Editing a minibinder against a DUF1330 domain-containing protein

The binder covered a surface where hydrophobic side chains on the target's helices lay alongside acidic glutamates, with arginines on the adjoining strands. The target was a DUF1330 domain-containing protein from Pseudomonadota, and the binder was a helical minibinder of 87 residues. Every structure and binding outcome here came from computation, and none was measured.

Target sequence: MSVIAIVNIEISDIEKYVESGYVEHAGSTVTQYGGTYLVRAGNTVVIEGDPKPARVILIEFDSMENFNKWYDSNEYAPWKKVRHRLAKNDMFVVEALSKEDSNLIASANDA

Starting binder: SERAARERARLLKKSKDLVAEINQHLANPNLPPEVRAKLEALKYDVLESILEVEAHPGDFELEKLKQALVSAYKSLKSAAKEVAALQ

Predicted complex (target, then binder):
């Protein structure tokens, strides 16, 4: 079952964050473990409420197992340390609808 | 495309060189506070632009980024003239 990692990254020191190469290099580790970026710090527009989005990242993995393999990987580990040192992070993972379930919902709404 | 990838790399290099140039001006402890604040804000804007480029692969919004960098470069030249005029 696919999962989506939902990340909000509030950078503490932007000059050091750029110098670290995190944004430039960390993405290849995601791809190495089968992750797909759905959102990568795209523009955000608050529609209602009072959320405080900063840099919003959404990454889809084919399974929770593949997410864990990436998150705990030797390849990602140095970049994880950089992100933790230079940013305040909120991250959680949610199960995605299967393509089949999504199609069933759309068909039911058309009825 | 290969052309877009070369332009992206060129713009990133120019942006990082621009940050280094701003930092050279900021190393002057005798800058007027107004000029220092202007240069710090400009540096922040350039760094934000670098992150935006690095987050978006290919030629997506490359023209928008180019225009932002041209504007930042013009602002630096204006600030540098102000500093030179005070010397």
């Amino acid at each position: 079952m696919s999962v989506i990692a939902i990340v909000n990254i509030e950078i503490s020191d932007i000059e050091k964050y750029v110098e670290s190469g995190y944004v430039e290099h960390a993405g290849s580790t995601v791809t190495q473990y089968g992750g797909t970026y759905l959102v990568r710090a795209g523009n955000t527009v608050v529609i209602e409420g009072d959320p405080k989005p900063a840099r919003v990242i959404l990454i889809e993995f084919d399974s929770m197992e593949n997410f864990n393999k990436w998150y705990d990987s030797n390849e990602y580990a140095p970049w994880k340390k950089v992100r933790h040192r230079l940013a305040k992070n909120d991250m959680f993972v949610v199960e995605a609808l299967s393509k089949e379930d999504s199609n069933l919902i759309a068909s039911a709404n058309d009825a | 495309s290969e052309r877009a990838a070369r332009e992206r790399a060129r713009l990133l290099k120019k942006s990082k060189d621009l940050v280094a140039e701003i930092n050279q001006h900021l190393a002057n402890p005798n800058l007027p506070p107004e000029v220092r604040a202007k240069l710090e804000a400009l540096k922040y804007d350039v760094l934000e632009s670098i992150l935006e480029v690095e987050a978006h692969p290919g030629d997506f919004e490359l023209e928008k980024l180019k225009q932002a960098l041209v504007s930042a470069y013009k602002s630096l030249k204006s600030a540098a003239k102000e500093v030179a005029a005070l010397q």

In the starting model, the binder's helix 2 supplied most of the interface. Its Y44, L47, E48, I50, L51 and E54 lay across the hydrophobic patch formed by target I14, V18 and V23, while its A55 met target R40. Binder K43 formed a salt bridge with target E15. From helix 1, binder N23 hydrogen-bonded to that same glutamate, and binder K16 paired with target E24. Each candidate was made from the best design so far, called the incumbent, and compared with it.

1. With L47→R, E48→R and A55→V, the modelled complex seemed far more loosely bound. In the incumbent, these helix 2 residues touched target I14, E15, V18 and R40, but the candidate could not be placed reliably. Putting charged arginines against a hydrophobic patch was a plausible cost, although the edits' separate effects were unknown. The starting design remained the incumbent.

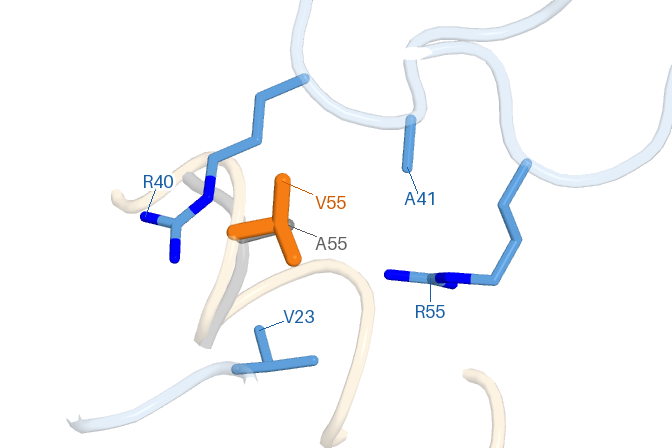
The A55→V edit, laid onto the earlier pose, with the old side chain gray, the new one orange, and target V23, R40, A41 and R55 blue. Each close-up shows one of several predicted models, with close polar atoms joined by dashes; the text counts only contacts that most of the models share.

2. With L42→G, predicted binding came out stronger than for the incumbent. Neither residue at this helix 2 position kept a lasting contact with the target. Elsewhere, binder H56 gained a hydrogen bond to the backbone of target R40, while binder K43 stopped packing against target E15 but kept its salt bridge. The benefit may therefore have been indirect, through a small adjustment in how the helix sat. This candidate became the incumbent.

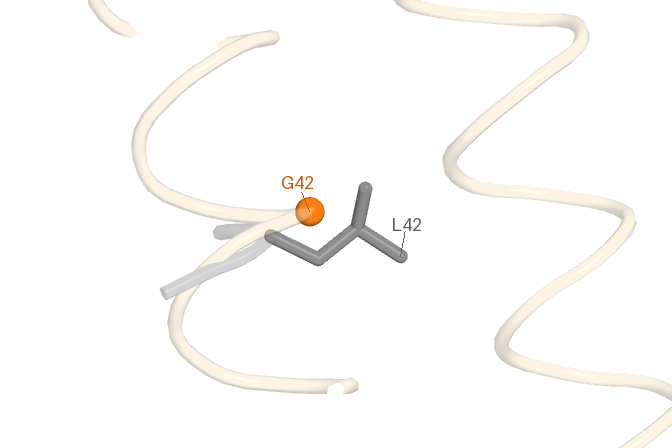
The L42→G edit, with no target residue close enough to draw.

3. L47→F: predicted binding deteriorated sharply versus the incumbent. Like leucine, phenylalanine reached from helix 2 to target I14, E15 and V18. However, binder K16 lost its salt bridge to target E24, and binder L51 lost touch with target V23. The larger, stiffer ring may have kept its own partners at the expense of the surrounding fit. L47 was retained.

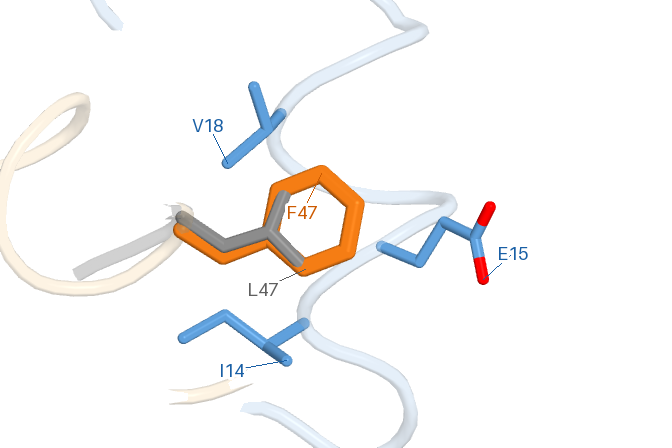
The L47→F edit beside target I14, E15 and V18.

4. Under P32→A, L65→K and A72→T, predicted affinity for the target held steady. Binder position 32 lay in a loop, and positions 65 and 72 in helix 4. None engaged the target consistently before or after editing, which fitted the neutral result. The incumbent was unchanged.

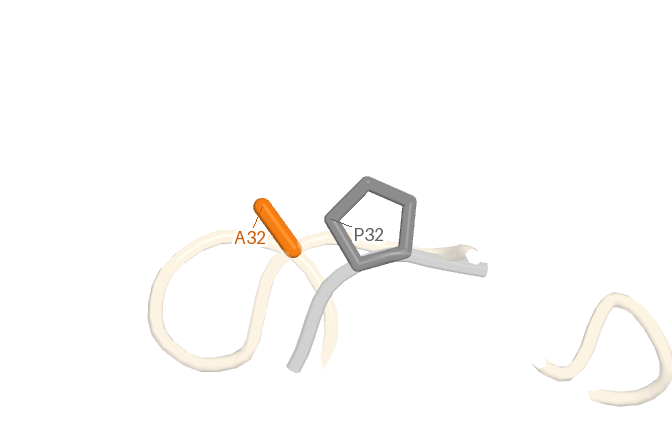
The P32→A edit, with no target residue near enough to show.

5. With L51→S and A55→E, the computed affinity of the binder for the target fell steeply. On helix 2, L51 had nestled among target I14, V18, V23 and R55, and A55 had rested against target R40. No dependable pose emerged for the candidate. Small, polar serine probably could not replace leucine's packing, and glutamate may have been too bulky despite a charge complementary to arginine. Both edits were discarded.

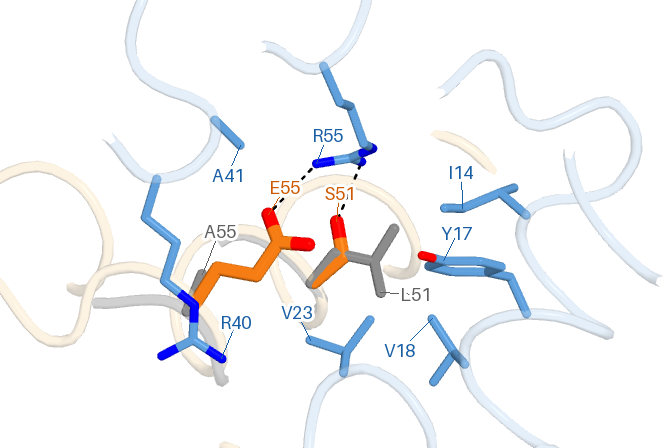
The L51→S and A55→E edits with target I14, Y17, V18, V23, R40, A41 and R55.

6. Introducing A55→K brought a large decline in predicted binding. Alanine had fitted against target R40 at the end of helix 2, and this edit alone left the binder's placement uncertain. Lysine added both length and positive charge beside an arginine, so crowding, repulsion or both could have been responsible. A55 stayed.

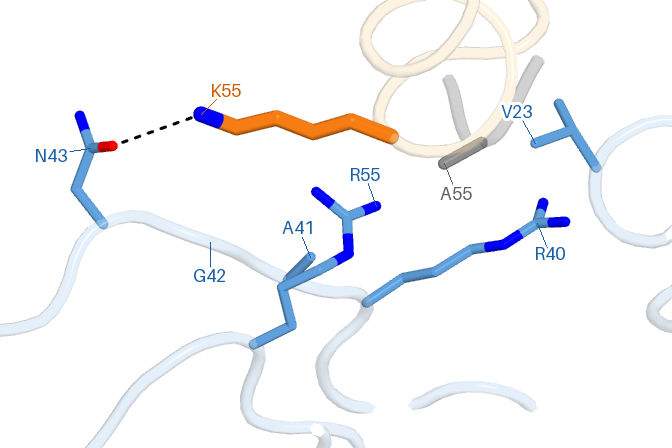
The A55→K edit with target V23, R40, A41, G42, N43 and R55.

7. With N23→H and E54→V, the modelled complex seemed much more loosely bound. On helix 1, histidine preserved the hydrogen bond to target E15 and also leaned against it. On helix 2, valine still touched target V23 and E24 while removing a negative charge near the latter. Both changes looked reasonable locally, yet binder L51 lost contact with target V23. That hinted at a poorer fit without fully explaining so large a drop. Neither edit was kept.

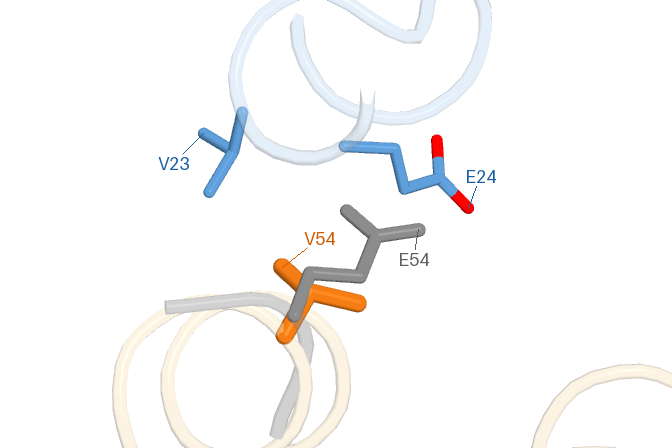
The E54→V edit beside target V23 and E24.

8. With K16→L, L47→A and I50→T, computed binding came out far weaker than for the incumbent. On helix 1, L16 touched target E19, G21 and E24 but could not form lysine's salt bridge. On helix 2, A47 kept leucine's partners, and T50 reached target V23 as well as V18. The pose shifted: binder N23 switched from target E15 to E19, binder K43 and E48 lost their respective holds on target E15 and I14, and binder R8 approached the like-charged target R40. Smaller side chains and a missing charge pair probably let the binder slide. The candidate was dropped.

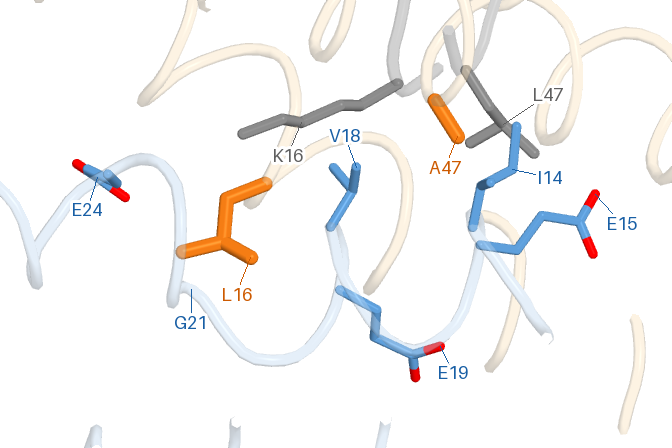
The L47→A and K16→L edits with target I14, E15, V18, E19, G21 and E24.

9. L62→D: predicted binding held steady versus the incumbent. This binder loop position had no persistent target contact with either side chain, which may explain why it tolerated a change from hydrophobic to acidic. The incumbent stayed as it was.

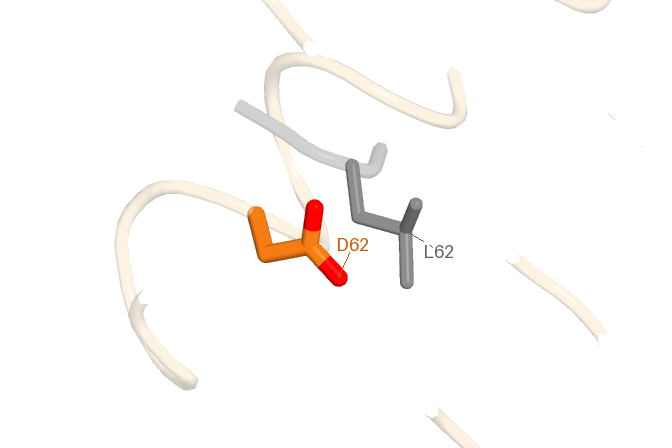
The L62→D edit, with the old binder laid onto the new pose and no target residue within drawing range.

10. Under E48→F, expected affinity for the target was about the same. Both side chains reached from helix 2 to target I14. An aromatic ring might seem the better partner for isoleucine, but binder L51 also lost its contact with target R55, possibly offsetting any gain. E48 was retained.

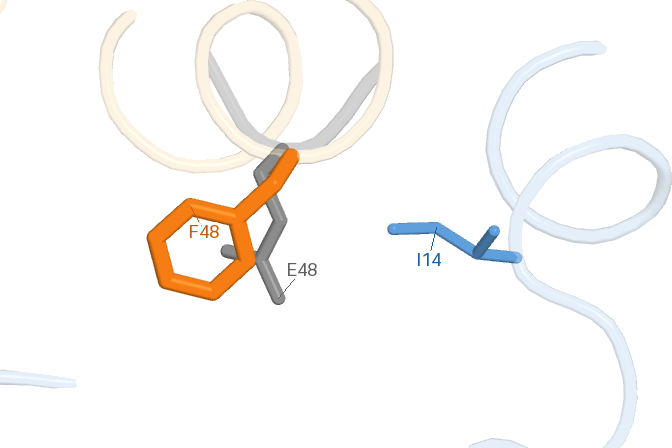
The E48→F edit beside target I14.

11. With K43→D, the binder's predicted affinity for the target fell sharply. The helix 2 lysine had formed a salt bridge with target E15, and the candidate had no trustworthy bound arrangement. Reversing the charge probably turned an attraction into a repulsion. The edit was rejected.

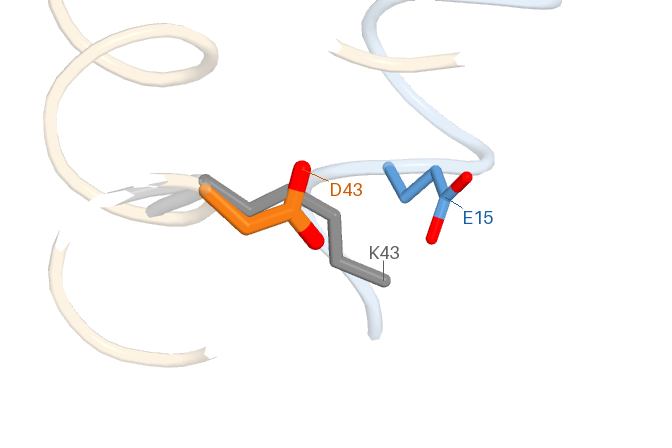
The K43→D edit, laid onto the earlier pose, beside target E15.

12. Introducing K43→Q gave a decline in predicted binding. Neutral glutamine lost the salt bridge to target E15 and found no regular contact in its place. The drop was milder than with aspartate, suggesting that removing the positive charge carried one cost and adding a negative charge carried another. K43 stayed.

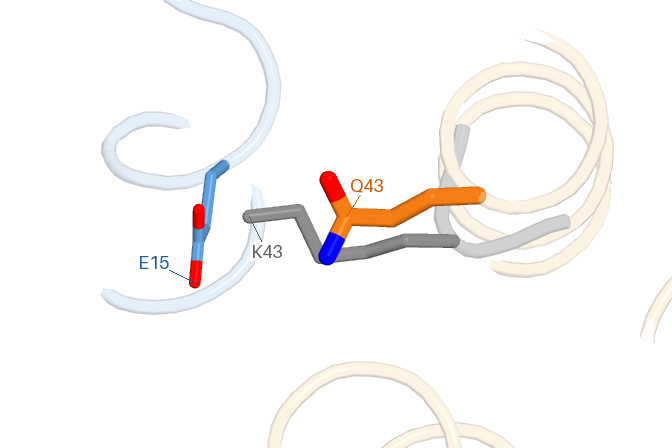
The K43→Q edit beside target E15.

13. With L47→V and L51→W, the computed complex seemed far more loosely bound. These helix 2 leucines had together covered the target's hydrophobic patch, and the candidate did not settle into a credible pose. Valine shortened one side chain while tryptophan greatly enlarged the other, so a mismatch in shape was plausible even though both were hydrophobic. The leucines were kept.

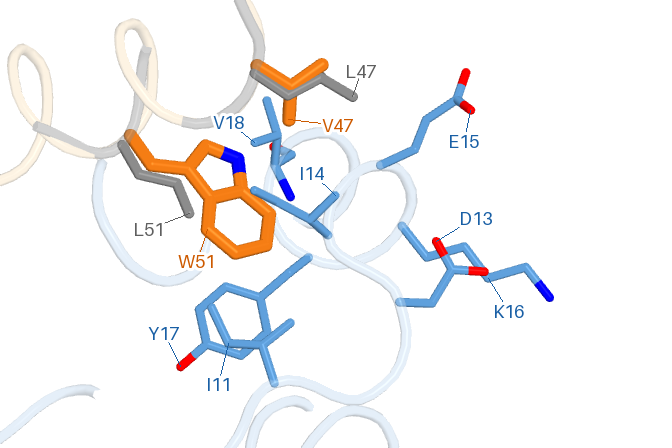
The L51→W and L47→V edits, laid onto the earlier pose, with target I11, D13, I14, E15, K16, Y17 and V18.

14. With G42→V, predicted binding came out about equal to the incumbent's. Valine, like glycine, made no sustained target contact from this helix 2 position. The earlier gain from replacing leucine was therefore unlikely to depend on glycine's unusual flexibility. G42 remained.

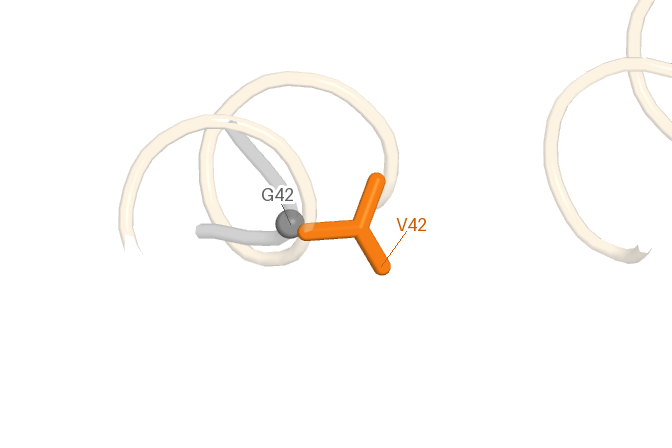
The G42→V edit, with no target residue close enough to appear.

15. L47→F and A55→V: modelled binding deteriorated greatly versus the incumbent. On helix 2, F47 still met target I14, E15 and V18, and V55 still met target R40. Binder K16 and L51 lost their respective contacts with target E24 and V23, although binder E54 no longer had its charge near target E24. The K16 and L51 losses had also followed L47→F alone, so phenylalanine could account for the decline, leaving valine's effect unresolved. Neither edit was adopted.

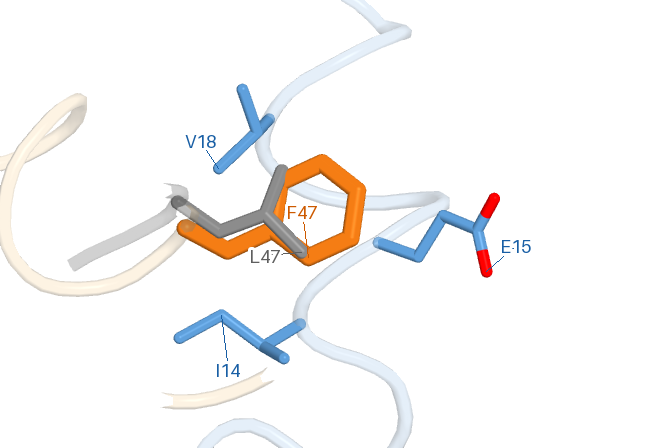
The L47→F edit with target I14, E15 and V18.

16. Under P32→A, Y44→H and L62→D, predicted affinity for the target went up. Histidine took over tyrosine's contact with target I14 from helix 2, while the loop positions still had no stable target partner. Binder K16 lost its salt bridge to target E24, so the contacts did not explain the gain. The loop edits had appeared in neutral candidates, making Y44→H a tempting explanation, but it was never tried alone. All three edits entered the new incumbent.

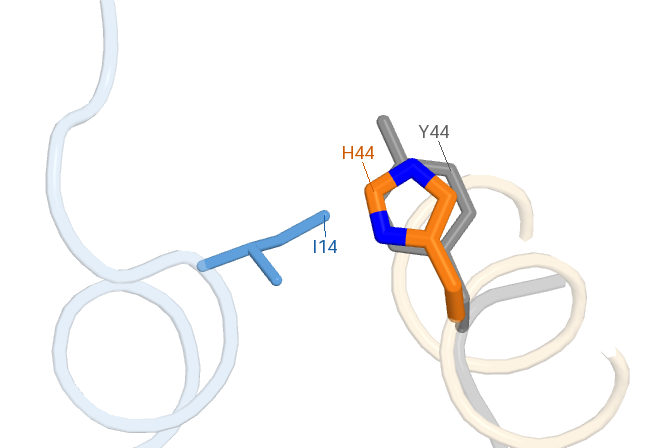
The Y44→H edit beside target I14.

17. With K43→E, I50→L and E54→V, the binder's computed affinity fell a long way. Along helix 2, E43 faced target E15 with a like charge instead of a salt bridge, L50 lost isoleucine's contact with target V18, and V54 touched target V23 and E24 without glutamate's charge. Binder E52 gained a salt bridge to target R55, but binder A55 parted from target R40. The charge reversal fitted the earlier declines at position 43, though the other edits may have contributed. The incumbent stood.

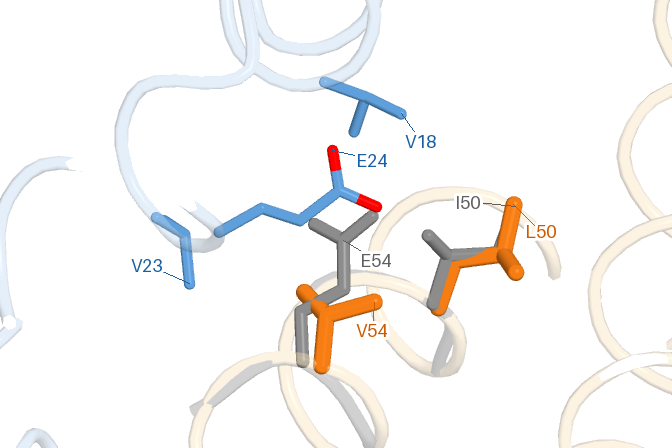
The E54→V and I50→L edits with target V18, V23 and E24.

18. Introducing L65→K and A72→T produced an improvement in predicted binding. Neither helix 4 position held a target contact before or after, but binder K43 regained its packing against target E15. More polar side chains may have suited this helix and influenced the interface indirectly. The same edits had been neutral alongside P32→A in candidate 4, so any benefit seemed to depend on the rest of the sequence. Both were carried forward.

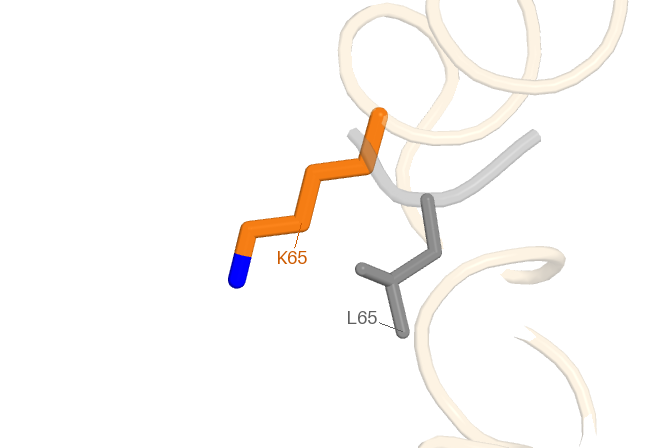
The L65→K edit, with the old binder laid onto the new pose and no target residue near enough to draw.

19. With P57→I, the modelled complex seemed much more loosely bound. Both residues only grazed target R40 from helix 3, but the incumbent's salt bridge between binder R8 and target E24 disappeared. Proline restricts the backbone and often suits the start of a helix, so replacing it may have disturbed the turn beside binder A55 and H56. P57 was retained.

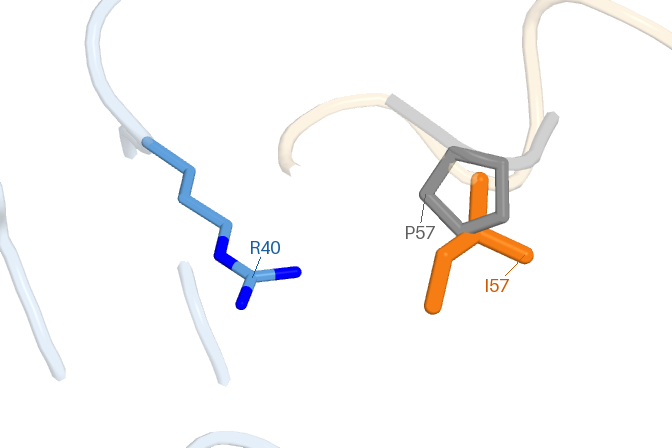
The P57→I edit beside target R40.

The best design overall was candidate 18, carrying P32→A, L42→G, Y44→H, L62→D, L65→K and A72→T. It was predicted to bind far better than the starting design, and its interface was modelled with confidence.

Final binder: SERAARERARLLKKSKDLVAEINQHLANPNLAPEVRAKLEAGKHDVLESILEVEAHPGDFEDEKKKQALVSTYKSLKSAAKEVAALQ

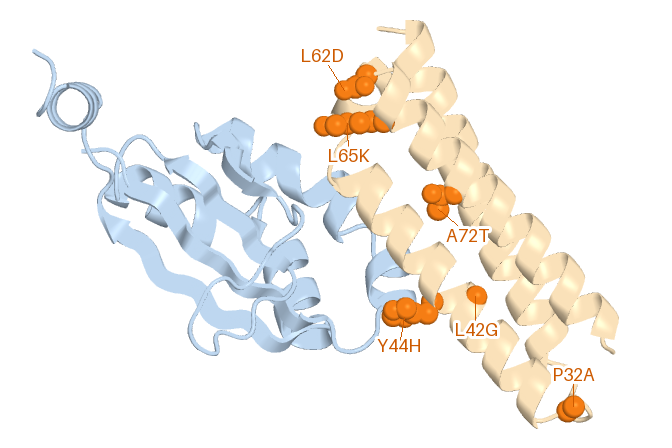
The whole final complex, with the target pale blue, the binder pale orange and the side chains that differ from the start as orange spheres.

For this target, the predictions favored medium-sized aliphatic side chains at binder positions 47, 50 and 51, covering target I14, V18 and V23. Every candidate that altered this leucine, isoleucine and leucine set fared far worse, although only L47→F was examined alone. There was more latitude beside target I14, where binder position 44 accommodated tyrosine or histidine and position 48 accommodated glutamate or phenylalanine.

Around that patch, the clearest preference was for a positive charge at binder position 43, opposite target E15, accompanied by a hydrogen bond from binder N23. In the best model, binder R8 paired with target E24, and binder E54 lay against target V23 and E24 despite the like charge. Near target R40, the predictions favored keeping the binder's small A55, the hydrogen bonds from A55's backbone and from H56, and the neighboring P57.

The changes to avoid were an acidic residue or glutamine at binder position 43, phenylalanine at 47, lysine at 55 and isoleucine at 57. The predicted gains came from candidates that left the central hydrophobic residues and K43 in place while changing positions at the edge of the interface or away from it.